# Mutating a helical minibinder against a Flavobacterium TonB domain protein

The target was a TonB C-terminal domain-containing protein from Flavobacterium, possibly represented here by a single domain.

Target sequence: MKTLLFFLVILSQYCIAQSPKPFETCRKTITYTVDDWVLRKKVGMDLTIPFSNPKFGGGVEELKKYFKANSLSNSNTFRILIGFIVNCKGQIGDFQIVSDEIGDLVILSEQVLEIVKKMPRKWKPATSKEGKPVDSYQVIQFTIIKGKFRDVEYK

Its site spanned helices, strands and loops, mixing nonpolar side chains with charged ones. The binder, 88 residues long, faced it with helices 1 and 4.

Starting binder sequence: NSSNRLILLNYIRMQRQMDEFIEELSPEQRERFKKRMDNDKELKEAIRRIKEEIRKTDDDDDKALLIFELFDVYWDFFMKAYREVLDD

Structure prediction before any mutation:
Amino acid sequence: MKTLLFFLVILSQYCIAQSPKPFETCRKTITYTVDDWVLRKKVGMDLTIPFSNPKFGGGVEELKKYFKANSLSNSNTFRILIGFIVNCKGQIGDFQIVSDEIGDLVILSEQVLEIVKKMPRKWKPATSKEGKPVDSYQVIQFTIIKGKFRDVEYK
Amino acid sequence: NSSNRLILLNYIRMQRQMDEFIEELSPEQRERFKKRMDNDKELKEAIRRIKEEIRKTDDDDDKALLIFELFDVYWDFFMKAYREVLDD
């Protein structure tokens, strides 16, 4: 009786340990959709831009439809920038609020971030000159008017 | 109102980032940057045009969009001038 119960406890631990793999980049160094002075200073090196940027399936209009369906529960008006990686497999991860937000913008930017994390899995990776998929860093600027996503702009 | 406060916070963040860039300039570069910005007639006209559109606009949502356009214009001219003095 005690031996069987102990065995069941061990098995349940093994089942719990079978969680999904975390998000990973395909290589340690990534490409960046823009090469500008701000980002060069932050990264500390010259940036490699991809030959073709990552794309959302159906284009930016399909992406706008997702955000249009996901209005905030408040009536606030503000702007926010969210950065994330599209890896070479088209998976998205490593989401961040690009800037140091202050005051009420901290909480509001976190609400936007949660909506961004739930984007449909329709991202296609950036490509090299040879057509091979590569990891890339993408930034999107959101303009929110009275809790509704008014504009979604790639940066 | 709360939206006006949030738009002000967006402006303050942009200003802090500009200050970080300026802090890395030499005193001589800062002087050239200031003169370049003070003498930029295209910037002055763009700001004047957008401020006039804000004054004519009654809708609060449209005003907010114009204010964000004003931020974008100023940032673009700032970065253009910054790159010019940094390269010299």

Nothing was measured: a model predicted every structure, and its rating of the interface decided every outcome. Each design was made from and compared with the template, meaning the best sequence so far.

## Ser3→Gln

Binder Ser3, early in helix 1, rested against target Thr77 and hydrogen-bonded to its backbone. With glutamine, predicted affinity stayed about level, and the template was kept. Gln3 still touched Thr77 but lost the hydrogen bond, suggesting that the bond was dispensable or offset by shifts elsewhere.

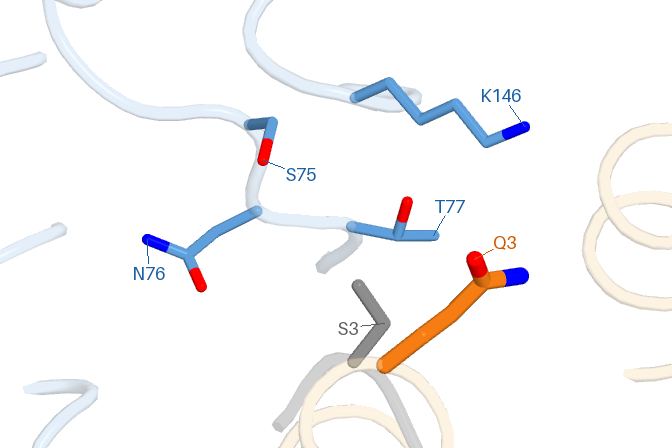
Ser3→Gln is shown with the old side chain gray, the new one orange, and target residues, including Asn76 and Thr77, blue. Dashes in these pictures mark polar contacts in a single prediction; a bond that most other predictions lack is treated as absent in the text.

## Arg83→Lys

Late in helix 4, binder Arg83 lay against target Trp37. Lysine made little difference to computed binding and was not adopted. It met the same ring, as might be expected of another long, positive side chain.

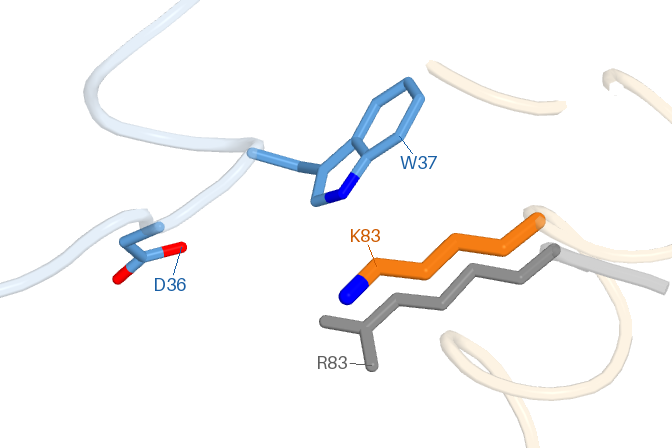
Arg83→Lys appears beside target Asp36 and Trp37.

## Leu65→Arg

Binder Leu65, in helix 4, contacted target Ile145 and Arg150. Arginine was predicted to destabilize the complex. The packing disappeared and a positive charge came close to Arg150, so both lost nonpolar contact and repulsion probably contributed.

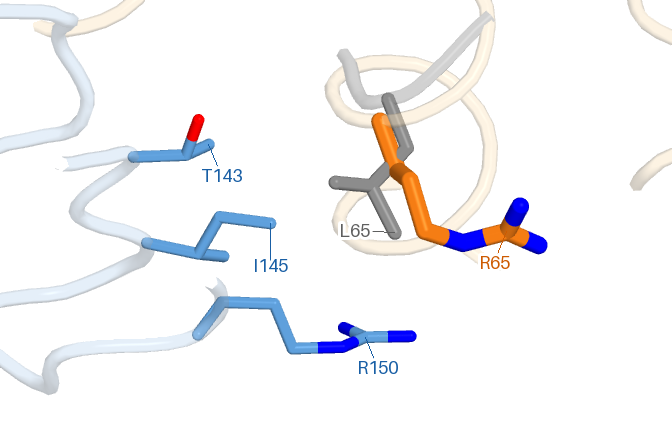
Leu65→Arg faces target Thr143, Ile145 and Arg150.

## Ala64→Lys

The neighboring binder residue, Ala64, only grazed target Thr77 and Ile145. Predicted affinity fell with lysine. Lys64 reached Thr77, and binder Gln17 settled against target Val38, so the contacts did not explain the decline.

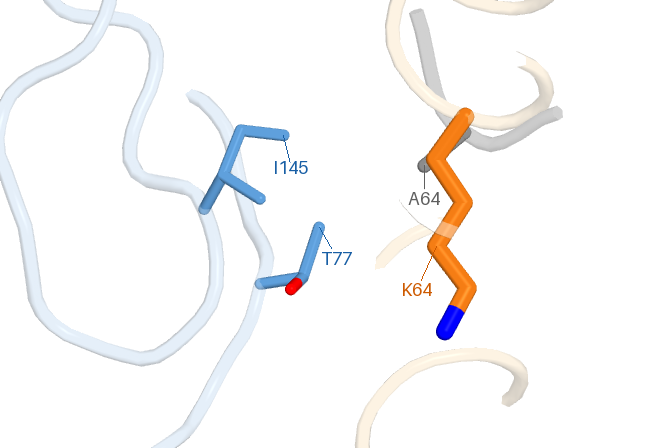
Ala64→Lys is drawn with target Thr77 and Ile145.

## Glu24→Asp, Asp61→Trp, Phe68→Ser and Trp75→Phe

Binder Glu24 and Asp61 formed salt bridges with target Lys41 and Lys146, respectively. Binder Phe68, in helix 4, covered target Thr77, Phe78, Arg79 and Thr143, while binder Trp75 brushed target Val38.

Predicted binding was far weaker, and the binder could not be placed reliably. Removing the Phe68 ring or the Asp61 charge could account for this, although no mutation was tested alone.

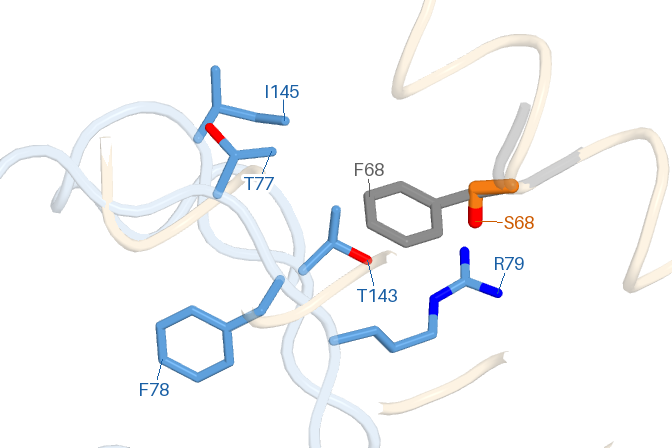
Phe68→Ser is overlaid on the template's pose, near target Thr77, Phe78, Arg79 and Thr143.

## Asp87→Ser

Asp87, near the binder's C-terminus, had no lasting contact with the target. The serine design roughly tied with the template, which remained in use. Ser87 also stayed clear of the interface, the likely reason it mattered little.

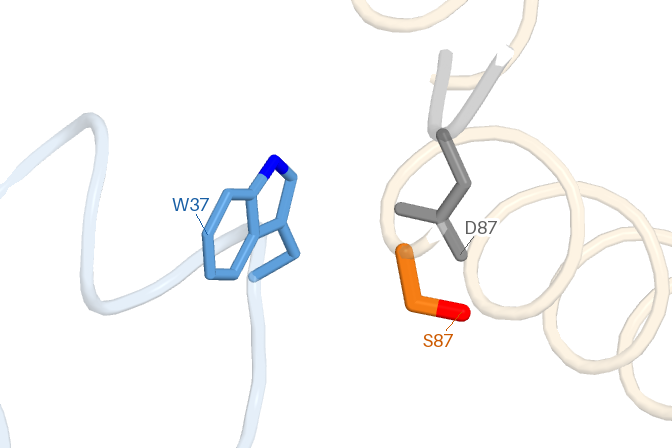
Asp87→Ser is pictured with target Trp37.

## Arg13→Gln

In helix 1, binder Arg13 hydrogen-bonded to target Ser99 and formed a salt bridge with target Glu101. Predicted affinity rose with glutamine, and this design became the template.

Gln13 hydrogen-bonded to the target's Glu101 and Asp100 backbone, and leaned on target Ile102. Binder Ile12 also met Ile102, and the binder's Phe68 backbone bonded to target Arg79. A shorter, neutral amide may have fitted this loop more closely, even though the loop's acidity would seem to invite arginine.

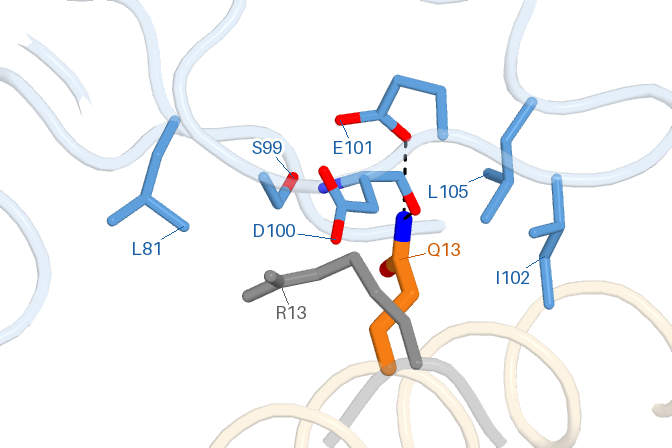
Arg13→Gln sits by target Ser99, Asp100, Glu101 and Ile102.

## Arg5→Gly, Leu9→Met, Ile12→Val and Gln17→Met

Along helix 1, binder Leu9 contacted target Ile102 and Leu105, and binder Ile12 shared Ile102. Binder Arg5 and Gln17 just reached target Asp104 and Val38, respectively.

Computed binding went down. Met9 and Val12 kept their partners and Met17 pressed against Val38, but Gly5 made no lasting contact and the binder's Phe68 backbone bond vanished. Glycine may have loosened the helix, though the cause was not isolated.

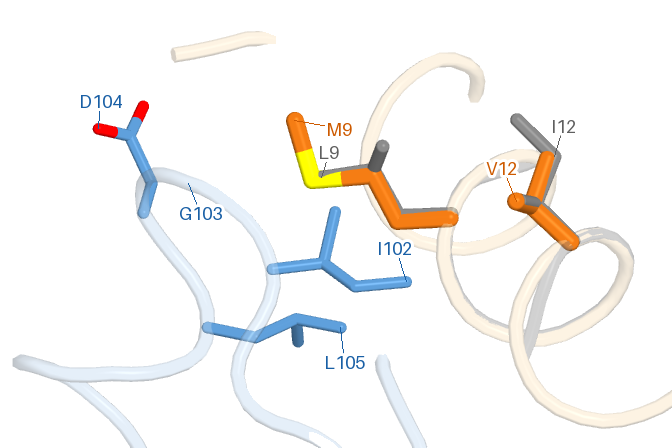
Leu9→Met and Ile12→Val are shown near target Ile102 and Leu105.

## Leu65→Phe

Binder Leu65 still lay against target Ile145 and Arg150. Phenylalanine was neither clearly superior nor inferior by the score, so leucine stayed. The ring kept both partners and added target Thr143 and Asp151. This spot apparently had room for a larger nonpolar group without rewarding it.

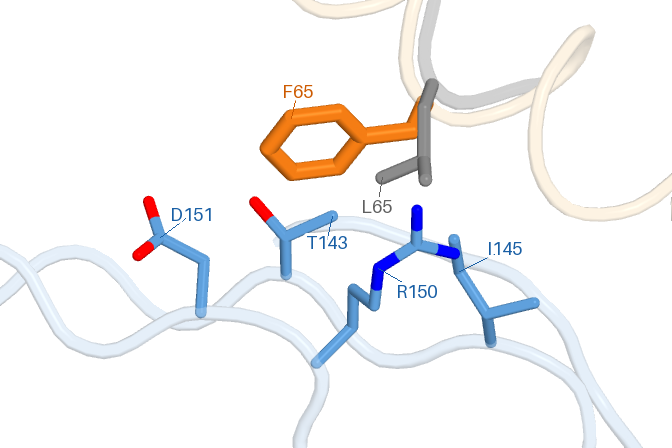
Leu65→Phe appears among target Thr143, Ile145, Arg150 and Asp151.

## Asn1→Ser, Gln17→Val, Glu23→Ala and Ile50→Val

Binder Gln17 skimmed target Val38, while the other three residues had no persistent target partner. Predicted binding was essentially unchanged, and the mutations were set aside. Val17 remained marginal and the others stayed out of contact. The binder's Phe68 backbone bond was lost, suggesting that it counted for little.

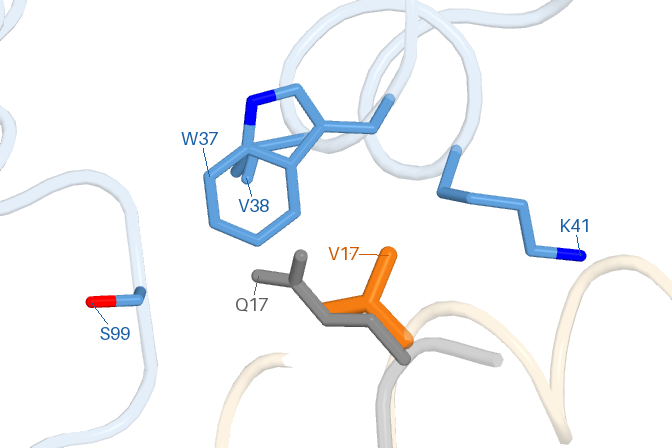
Gln17→Val is drawn near target Trp37, Val38 and Lys41.

## Leu6→Lys, Ile7→Pro, Gln13→Trp and Phe68→Thr

Binder Leu6 nestled among target Asn76, Phe78, Asp104, Leu105 and Leu108, and binder Ile7 touched target Thr77. Binder Gln13 held the target's Asp100 loop, and binder Phe68 covered target Phe78, Arg79 and Thr143.

Predicted affinity fell sharply, leaving no trustworthy arrangement to inspect. Plausible causes included a charge in a largely nonpolar patch, proline in a helix, crowding at the loop and loss of the Phe68 ring.

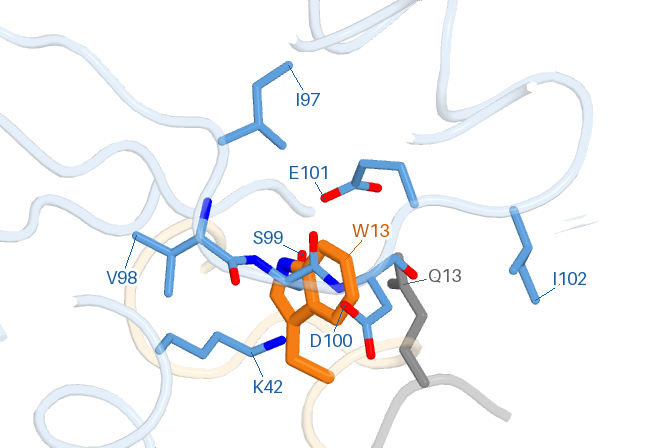
Gln13→Trp is superimposed on the template's pose beside target Ser99, Asp100, Glu101 and Ile102.

## Leu9→Phe, Gln13→Asn, Glu24→Gln and Asp72→Tyr

Binder Leu9 touched target Ile102 and Leu105, while binder Gln13 engaged target Asp100, Glu101 and Ile102. Binder Glu24 now only grazed target Trp37 and Lys41, and binder Asp72 paired with target Arg79.

This combination was far inferior by the score. Asn13 kept the hydrogen bonds, but neither it nor Phe9 packed against Ile102, and Gln24 had no regular partner. Tyr72 traded the salt bridge for packing against Arg79 and a hydrogen bond to target Gln141. The lost Ile102 contacts and charge pairing may have outweighed those gains.

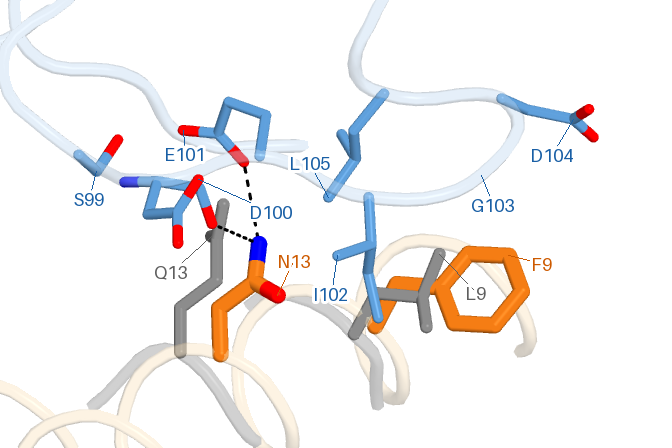
Gln13→Asn and Leu9→Phe are shown with target Asp100, Glu101, Ile102 and Leu105.

## Leu86→Val

Binder Leu86, at the end of helix 4, lacked a consistent target contact in this template. Computed binding hardly moved with valine, which was not retained. Val86 touched target Trp37, perhaps too peripherally to matter.

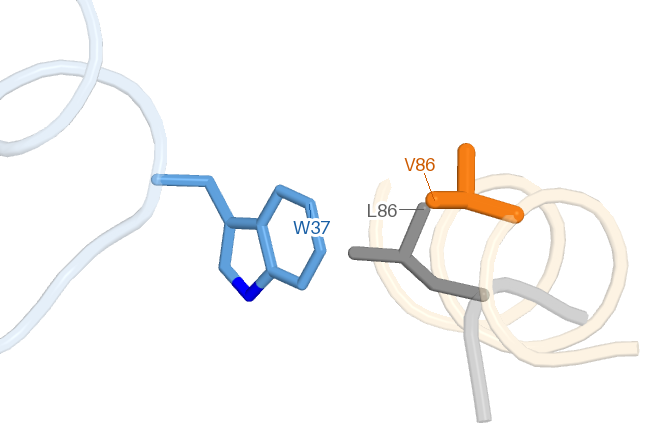
Leu86→Val lies next to target Trp37.

## Leu6→Met, Ile12→Glu, Phe21→Met and Glu24→Asp

Binder Leu6 occupied the patch around target Leu105, and binder Ile12 touched target Ile102. Binder Phe21 rested on target Trp37 and Val38, while binder Glu24 lightly met target Trp37 and Lys41.

Predicted affinity was about the same, so the template stood. Asp24 gained Trp37 packing and a Lys41 salt bridge. However, Met6 lost target Phe78, Glu12 drew back from Ile102, and Met21 lost Val38. Gains and losses may have canceled.

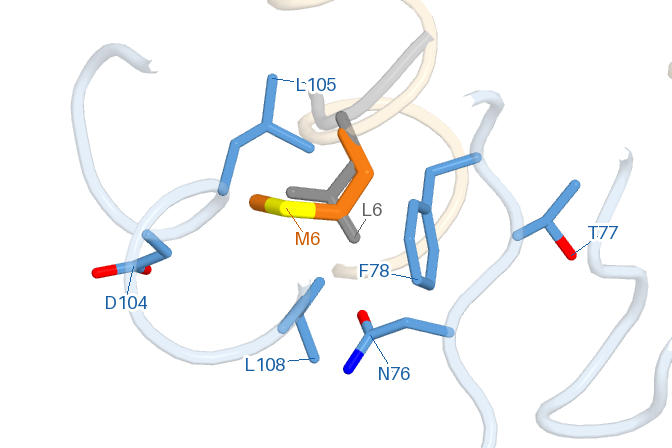
Leu6→Met is pictured among target Asn76, Phe78, Leu105 and Leu108.

## Leu6→Met, Gln17→Leu, Glu24→Asp and Arg83→Lys

Binder Leu6 sat in that same patch, with binder Gln17 and Glu24 at the fringes of target Val38 and Lys41, respectively. Binder Arg83 hydrogen-bonded to the backbone of target Asp35.

Together, the mutations were predicted to stabilize the complex, and all four entered the template. Met6 kept most of leucine's partners, Leu17 packed against Val38, Asp24 paired with Lys41, and Lys83 lay on target Trp37. Binder Arg16 also gained a salt bridge to target Asp100.

Met6, Asp24 and Lys83 had each appeared in neutral designs, making the nonpolar Leu17 contact a tempting explanation. Those backgrounds differed, however, so the credit belonged to the set.

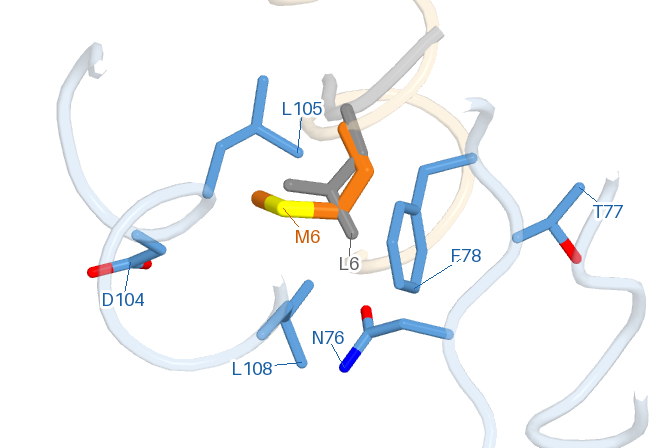
Leu6→Met appears with target Asn76, Asp104, Leu105 and Leu108.

## Ile12→Glu

Binder Ile12 leaned on target Ile102 in the new template. Glutamate left predicted binding much as it was and was not carried forward. It still touched Ile102, presumably through the carbon portion of its side chain.

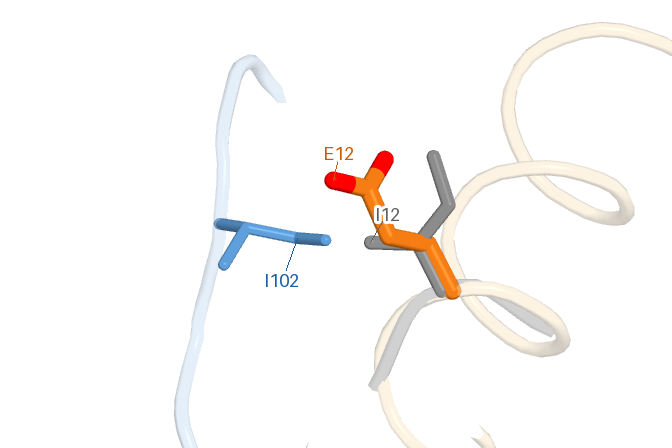
Ile12→Glu is drawn beside target Ile102.

## Ser2→Gln, Glu20→Ser, Asp61→Gln and Phe68→Asp

Binder Ser2 hydrogen-bonded to target Asn76, as did the binder's Glu20 backbone to target Lys41. Binder Asp61 paired with target Lys146, and binder Phe68 covered target Thr77, Phe78, Arg79 and Thr143.

Computed binding went down steeply, and no dependable bound structure emerged. Placing a charge where the ring had packed was a likely contributor. Every design replacing Phe68 fared this way, though each carried other mutations.

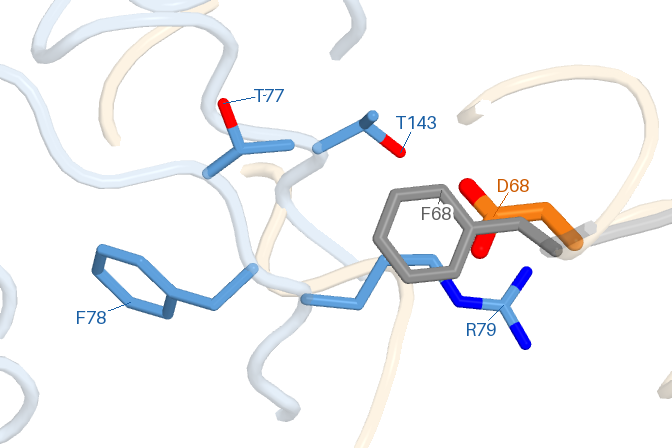
Phe68→Asp is mapped onto the template's pose, with target Thr77, Phe78, Arg79 and Thr143.

## Ile12→Arg

Binder Ile12, still against target Ile102, was changed to arginine. Predicted affinity showed no clear shift, and isoleucine stayed. Arg12 scarcely reached Ile102. Tolerance of either charge suggested an exposed position at the interface's edge.

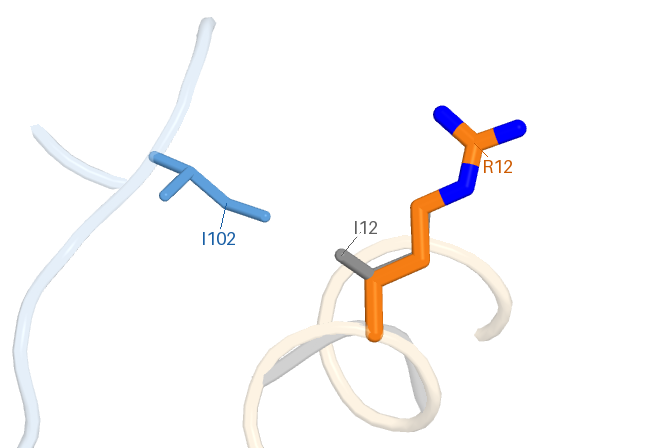
Ile12→Arg is shown next to target Ile102.

## What the predictions favored

The best design carried Leu6→Met, Arg13→Gln, Gln17→Leu, Glu24→Asp and Arg83→Lys, and its predicted binding was stronger than the starting binder's.

Final binder sequence: NSSNRMILLNYIQMQRLMDEFIEDLSPEQRERFKKRMDNDKELKEAIRRIKEEIRKTDDDDDKALLIFELFDVYWDFFMKAYKEVLDD

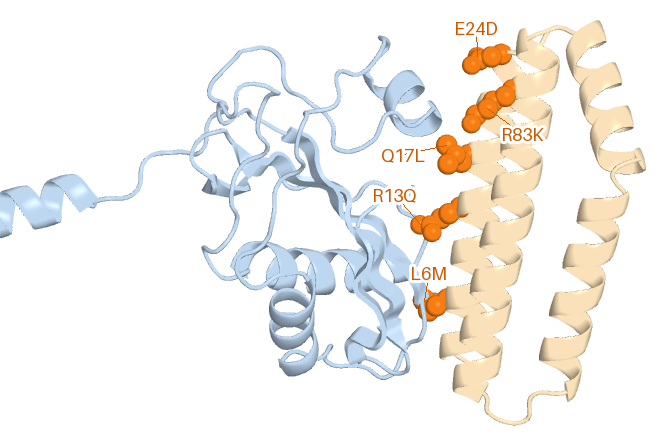
The whole final complex shows the target in pale blue, the binder in pale orange and the mutated side chains as orange spheres.

On binder helix 1, the predictions favored nonpolar side chains at positions 6, 9, 17 and 21, facing the target's Leu105 and Val38 patches. Glutamine at binder position 13, bonded to the target's Asp100 backbone, was the only mutation shown to help by itself. Aspartate at binder position 24, opposite target Lys41, belonged to the favorable combination.

On helix 4, the favored pattern was an aromatic ring at binder position 68 and leucine or phenylalanine at 65. Acidic residues at binder positions 61 and 72 complemented target Lys146 and Arg79. Support for positions 61, 68 and 72 came only from modelled contacts and combined mutations. Binder positions 3, 12, 83, 86 and 87 tolerated the single substitutions tried.

The predictions argued most directly against lysine at binder position 64 and arginine at 65. More tentatively, they disfavored replacing binder Phe68 with a small polar residue, putting glycine or proline in helix 1, or surrendering the packing of binder positions 9 and 13 against target Ile102.